Target, a nucleotidyltransferase domain-containing protein from Campylobacter: MATKNEILTLLKTIKQDYQNFGLSKIGLIGSYAKGTYKENSDIDIIFDVTDELDELSKSDDKCALAYLDMMCDIKNRVELKFNKSVDVVDTGGLQPLRVRELFVKDAIYA

Starting nanobody: QVQLQESGGGLVQAGGSLRLSCAASGNIFSIYLAGWYRQAPGKERELVAGISSSDSTGYADSVKGRFTISRDNAKNTVYLQMNSLKPEDTAVYYCAVVMTYYGPPIYHAFYWGQGTQVTVSS

Co-folded model of the target and the binder:
Amino acid sequence: MATKNEILTLLKTIKQDYQNFGLSKIGLIGSYAKGTYKENSDIDIIFDVTDELDELSKSDDKCALAYLDMMCDIKNRVELKFNKSVDVVDTGGLQPLRVRELFVKDAIYA
Amino acid sequence: QVQLQESGGGLVQAGGSLRLSCAASGNIFSIYLAGWYRQAPGKERELVAGISSSDSTGYADSVKGRFTISRDNAKNTVYLQMNSLKPEDTAVYYCAVVMTYYGPPIYHAFYWGQGTQVTVSS
């Protein structure tokens, strides 16, 4: 059964792999962040990107497709390692900012 | 709660055509980015076609000129037209989408279909 610390260790590797592309933060939210997870709990992953990647993913088509492929890779790697369903959410552009703060309040970042 | 319904797979002879569809339903307002991935037995999953928010498209070299990705945002549906199919195209095909949720908060979330089998007989 996957543990919070095992998941965070993989997320640290993923962060290193994508930091030059613009992945600035990646972490856990939900039951794994709160420590309330069970055998059947989904893994909820959130991430932020740099302002440069955020802008390029909206304006440069090749960058947009690479951004999609990064989200797919995050989901796939975590699902394969832990054999669990994984949700991946980009929280860097959350609006309004006050709601963003509440949404990520309990997040645990790698 | 986004649900992705993939359809259009099946068995086809080499040289034939199939059209895959992926319809997104639920509380999601729009598809931001989409792609089709495939995975053959013993192989890694690969992105074969993608479509950006500006409707620009990209393809793997192995499918260029034969596959066309498109979308209909009014229906929240993504398509893959596969022509001139080869046995090497045999795989499970997965729809992948990034959806924009426009409630408070506004965010992007990634969703992955269950896959549809495409089998190309020689």

The site combined a helical face of the target, including Asp61, Tyr67, Leu68, Met71 and Cys72, with the strand from Asp87 to Asp90 and a hydrophobic patch at Leu94, Val99 and Phe103. The nanobody's CDR1, CDR2 and framework met the helical face, while CDR3 reached along the strand to the patch. Numbering is sequential along each chain rather than by an antibody scheme, and edits always refer to the binder. All structures and binding effects were computed, not measured.

The first mutant was L33Y/S56K. Binder Leu33 had rested against target Ala64 and Tyr67, and Ser56 had hydrogen-bonded to target Asp61. Predicted binding was greatly reduced. No reliable pose emerged, so neither edit could be singled out.

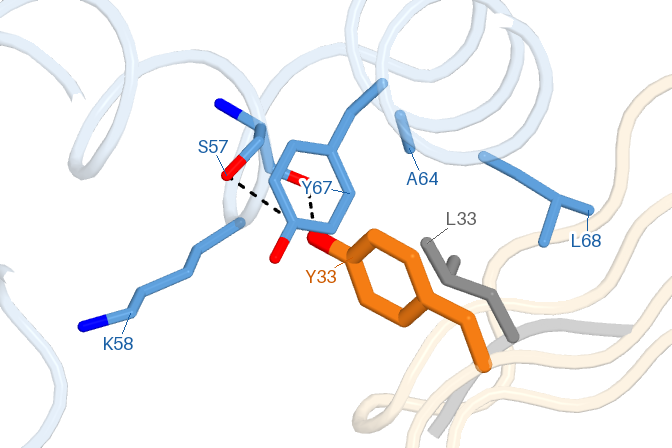
L33Y near target Ala64, Tyr67 and Leu68, with the old side chain gray, the new one orange and target residues blue. These views use one predicted model apiece and draw its polar contacts as dashes; some don't hold up in repeat predictions, and the text doesn't count them.

G35L/Y107H replaced a glycine that grazed target Leu68 and a tyrosine lying on target Val89 and Leu94. The pair was predicted to weaken binding severely. The complex could not be modelled with confidence, leaving added bulk and lost hydrophobic surface as possible causes.

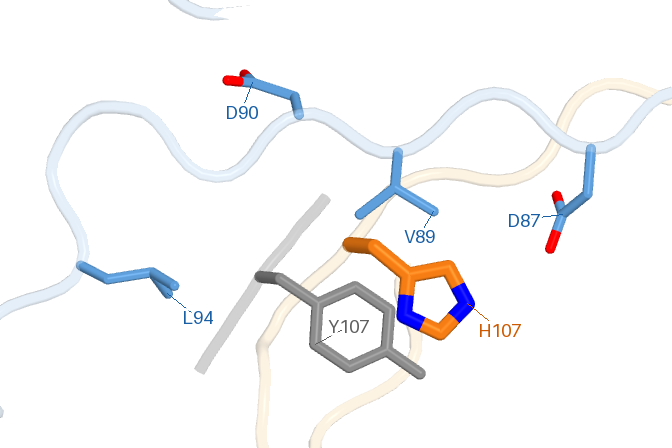
Y107H beside target Val89 and Leu94.

In G50W/H108M, binder Gly50 had just reached target Leu65, and His108 had paired its backbone with that of target Asp90. Predicted binding fell. Without a dependable pose, there were no contacts to explain why.

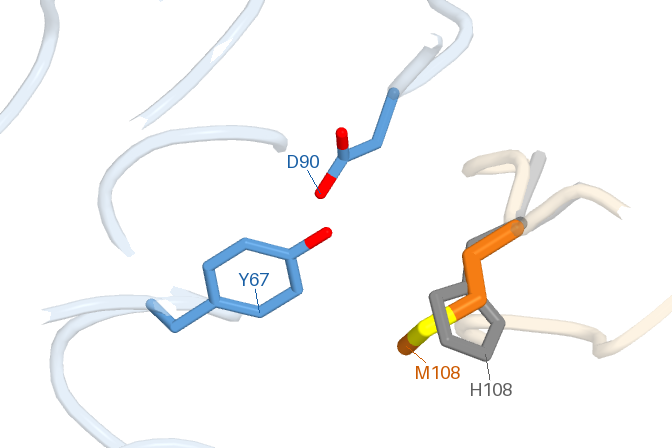
H108M beside target Tyr67 and Asp90.

L33F/Y107L exchanged the leucine on target Ala64 and Tyr67 for an aromatic, and the tyrosine on target Val89 and Leu94 for a leucine. Predicted binding dropped sharply, again with no trustworthy pose. Both side chains remained hydrophobic, so shape probably mattered at one position or both.

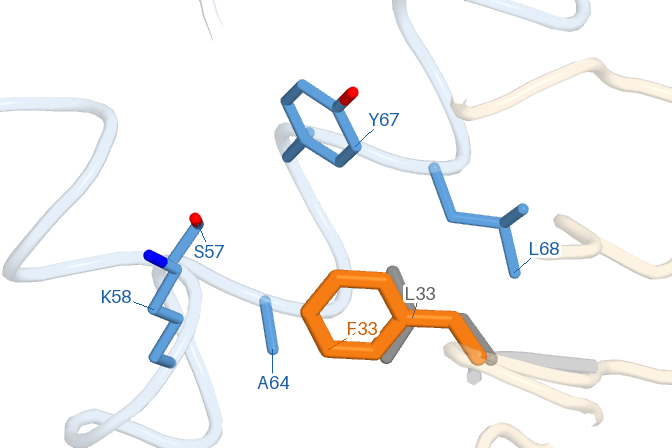
L33F near target Ala64, Tyr67 and Leu68.

P105N/Y107R altered the two CDR3 residues covering target Val89, Leu94, Val99 and Phe103. It was predicted to weaken binding. Binder Asn105 kept only target Val99, while Arg107 lay against Val89 and Phe103. Polar groups were probably a poor cover for this greasy surface.

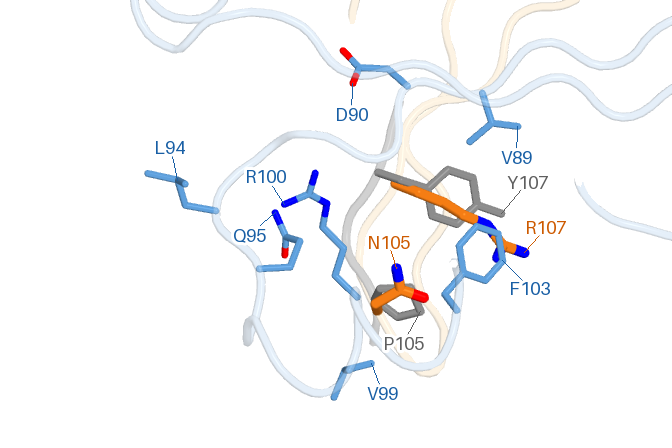
P105N/Y107R with target Val89, Leu94, Val99 and Phe103.

Y32D replaced a CDR1 tyrosine that only brushed target Ser57 and Lys58. Predicted binding was much reduced, and no convincing pose remained. Such light contacts did not explain the loss, though a carboxylate may have been unwelcome near the target's many aspartates.

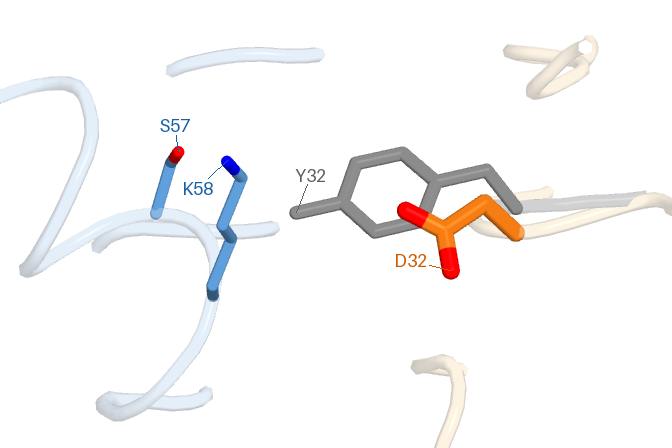
Y32D near target Ser57 and Lys58.

S56G/H108K changed the serine hydrogen-bonded to target Asp61 and the histidine backbone-paired with target Asp90. Predicted binding was greatly improved, and this became the best design so far. Binder Lys108 kept the backbone bond, added a salt bridge to Asp90 and leaned on target Tyr67, while Gly56 hardly reached Asp61. Binder Leu33 also gained target Leu68, although Tyr107 lost Leu94. Charge complementarity was a plausible reason, but the two edits were not tested separately.

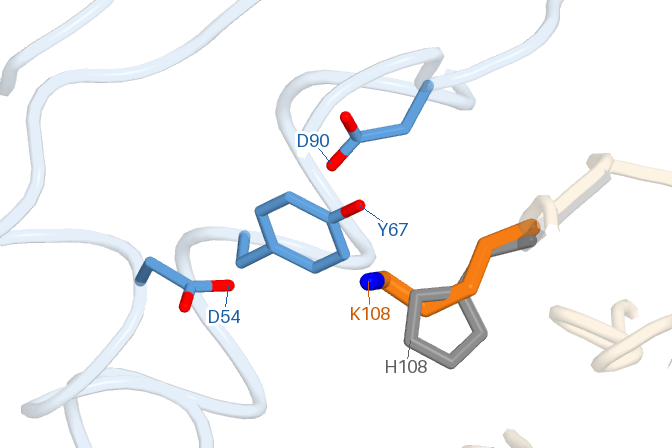
H108K with target Asp54, Tyr67 and Asp90.

On that background, I106A trimmed a residue that now only skimmed target Gly93, Leu94 and Gln95. Predicted binding was essentially unchanged, and the edit was not kept. Binder Ala106 made no stable contact, suggesting that the isoleucine side chain had contributed little.

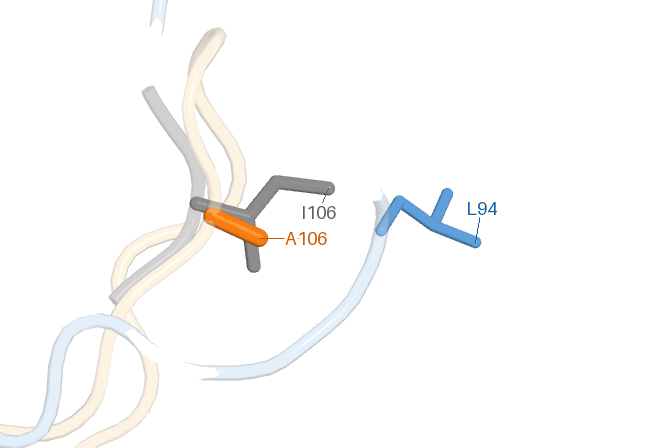
I106A beside target Leu94.

P105L/Y107H/F110W changed the proline on the hydrophobic patch, the tyrosine on target Val89, and the phenylalanine seated among target Leu68, Met71, Cys72 and Lys75. The mutant was predicted to weaken binding markedly. It gave no reliable pose; the tryptophan may have been too large, but any of the edits could have contributed.

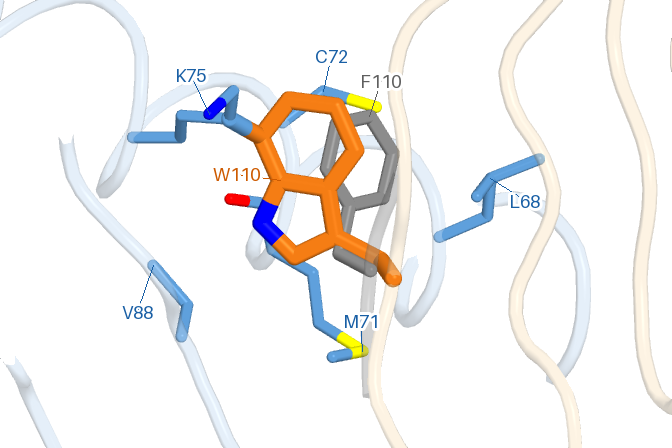
F110W among target Leu68, Met71, Cys72, Lys75 and Val88.

In Y32D/V98L, binder Tyr32 had by now been hydrogen-bonded to target Ser57, and Val98 had sat against target Met71. Predicted binding suffered a large loss. Binder Leu98 still met Met71, but Asp32 had no lasting contact and neighbouring Leu33 came off target Tyr67. Given the earlier single edit, the aspartate was the likelier cause.

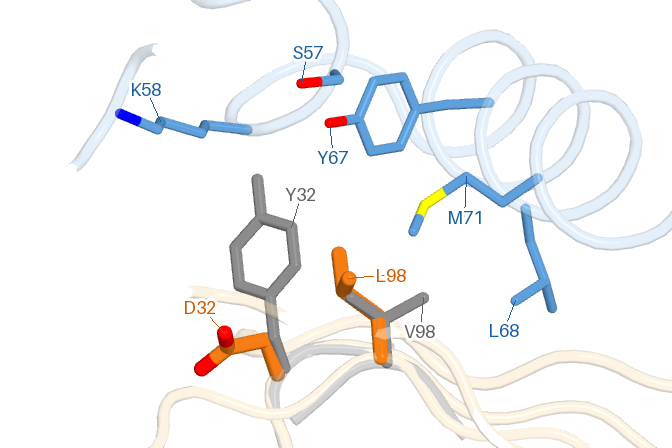
Y32D/V98L with target Ser57, Lys58, Tyr67 and Met71.

Y32F/T100I/A109R changed that same tyrosine, a threonine with no stable contact, and an alanine lightly touching target Met71, Val88 and Val89. It was predicted to strengthen binding, and all three edits were carried forward. Binder Phe32 settled against target Ser57, Lys58 and Tyr67, and Arg109 lay on Val89 and formed a salt bridge with Asp87. Binder Lys108 gained a bridge to target Asp54, while Ile100 made no persistent contact. Aromatic packing and charge pairing may both have helped.

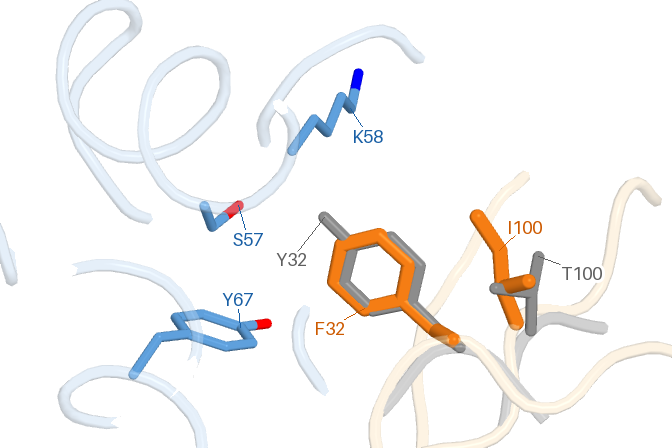
Y32F/T100I with target Ser57, Lys58 and Tyr67.

F110L shrank the side chain among target Leu68, Met71, Cys72 and Lys75. Predicted binding improved, making this the best design so far. Binder Leu110 gave up Leu68 but kept the other three and the backbone bond to target Val88, and Tyr107 gained target Phe103. The smaller hydrophobe perhaps let CDR3 seat more comfortably.

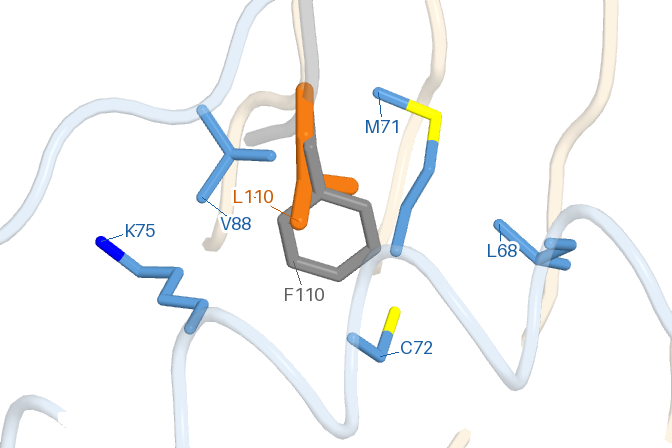
F110L among target Leu68, Met71, Cys72, Lys75 and Val88.

S52T/S54D altered two CDR2 serines, each hydrogen-bonded to target Asp61. There was no appreciable change in predicted binding, and the serines stayed. Binder Thr52 merely rested on Asp61, and the new aspartate grazed target Lys58. Those hydrogen bonds therefore seemed dispensable.

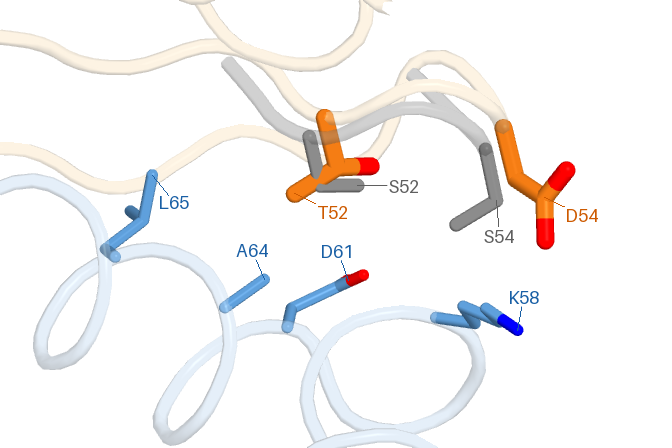
S52T/S54D near target Lys58 and Asp61.

G35L, this time alone, put a side chain where the glycine had barely reached target Leu68. It was predicted to weaken binding substantially. Binder Leu35 met target Leu68 and Asp69, and CDR3 picked up some hydrophobic contacts, but Phe32 lost target Ser57 and Tyr67, and Ile106 lost its backbone bond to target Gln95. The leucine probably acted as a wedge, shifting the whole interface.

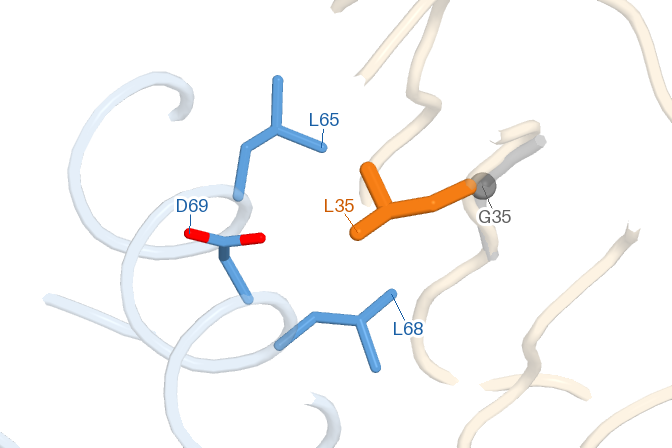
G35L against target Leu65, Leu68 and Asp69.

A34S added a hydroxyl to the adjacent residue, also at the fringe of target Leu68. Predicted binding stayed about level, and the alanine was retained. Binder Ser34 touched Leu68 just as lightly, apparently adding little.

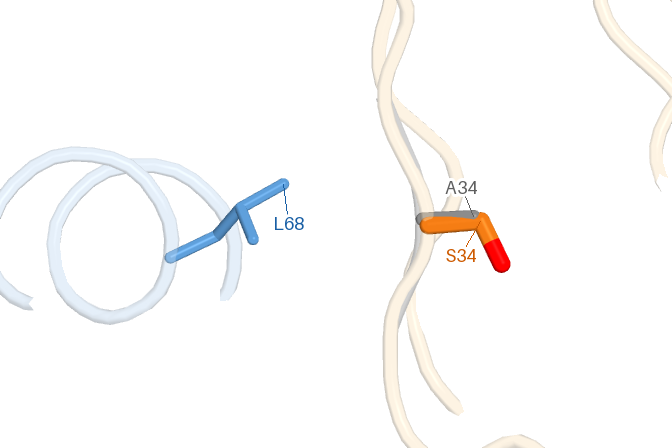
A34S near target Leu68.

Y107N/K108N/R109L replaced the tyrosine on target Val89 and Phe103 and the basic residues paired with target Asp54 and Asp87. Predicted binding was far weaker. The backbone bond to target Asp90 and contacts with Val89 survived, but both salt bridges vanished, and binder Phe32 slipped off target Ser57 and Tyr67. Losing the charges and the aromatic ring together probably loosened the fit.

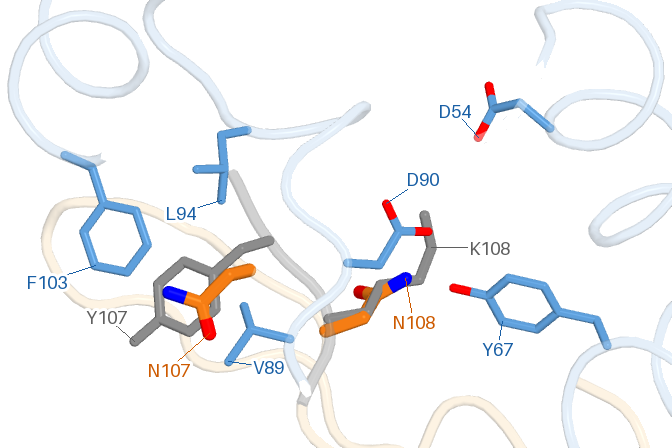
Y107N/K108N with target Asp54, Tyr67, Val89, Asp90 and Phe103.

S52R/V98L/L110G changed the serine bonded to target Asp61, the valine on Met71, and the leucine against Met71, Cys72 and Lys75. A steep fall in predicted binding followed. Binder Arg52 formed a salt bridge with Asp61 and Leu98 reached target Tyr67, but Gly110 kept only its backbone bond, Phe32 lost contacts, and Tyr37 lost its hydrogen bond to target Asp69. New salt bridges, including those from binder Arg45, apparently could not offset the lost packing.

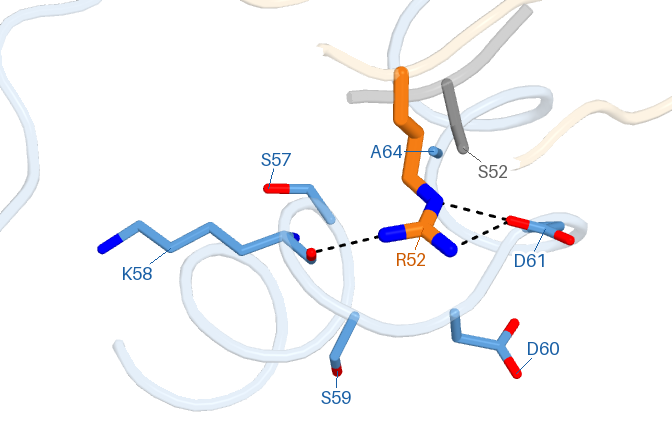
S52R near target Lys58, Ser59, Asp61 and Ala64.

The best design overall carried Y32F/S56G/T100I/H108K/A109R/F110L, and its predicted binding was far stronger than that of the starting nanobody, with a confidently modelled interface.

Final sequence: QVQLQESGGGLVQAGGSLRLSCAASGNIFSIFLAGWYRQAPGKERELVAGISSSDGTGYADSVKGRFTISRDNAKNTVYLQMNSLKPEDTAVYYCAVVMIYYGPPIYKRLYWGQGTQVTVSS

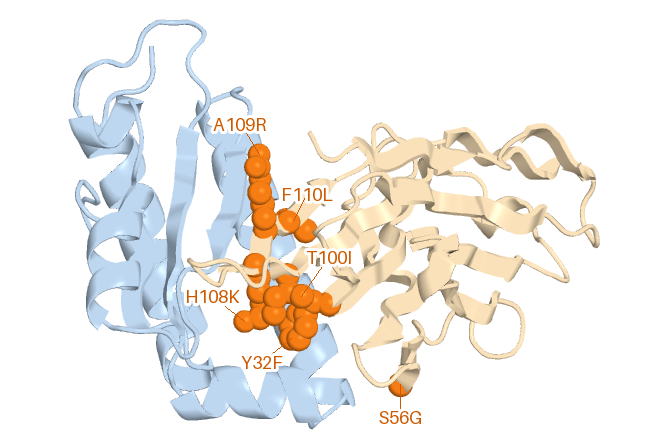
The whole final complex, with the target pale blue, the binder pale orange and the side chains changed from the start as orange spheres.

The predictions favored a CDR3 that ran along the target's strand, with binder positions 108 and 110 backbone-bonded to target Asp90 and Val88. The preferred side chains were basic at 108 and 109, facing target Asp54 and Asp87, and a medium hydrophobe at 110, against target Met71, Cys72 and Lys75. Binder Pro105 and Tyr107 covered target Phe103 and Val89, and every mutant replacing either fared worse, though always with multiple edits.

On the helical face, the predictions favored an aromatic at binder position 32, leucine at 33 and valine at 98, supported by framework Tyr37 and Trp112 around target Cys72. Binder positions 34 and 106 and the CDR2 serines at 52 and 54 tolerated the changes tried. The clearest things to avoid were aspartate at 32 and bulk at 35, with weaker evidence against aromatics at 33 and either tryptophan or glycine at 110.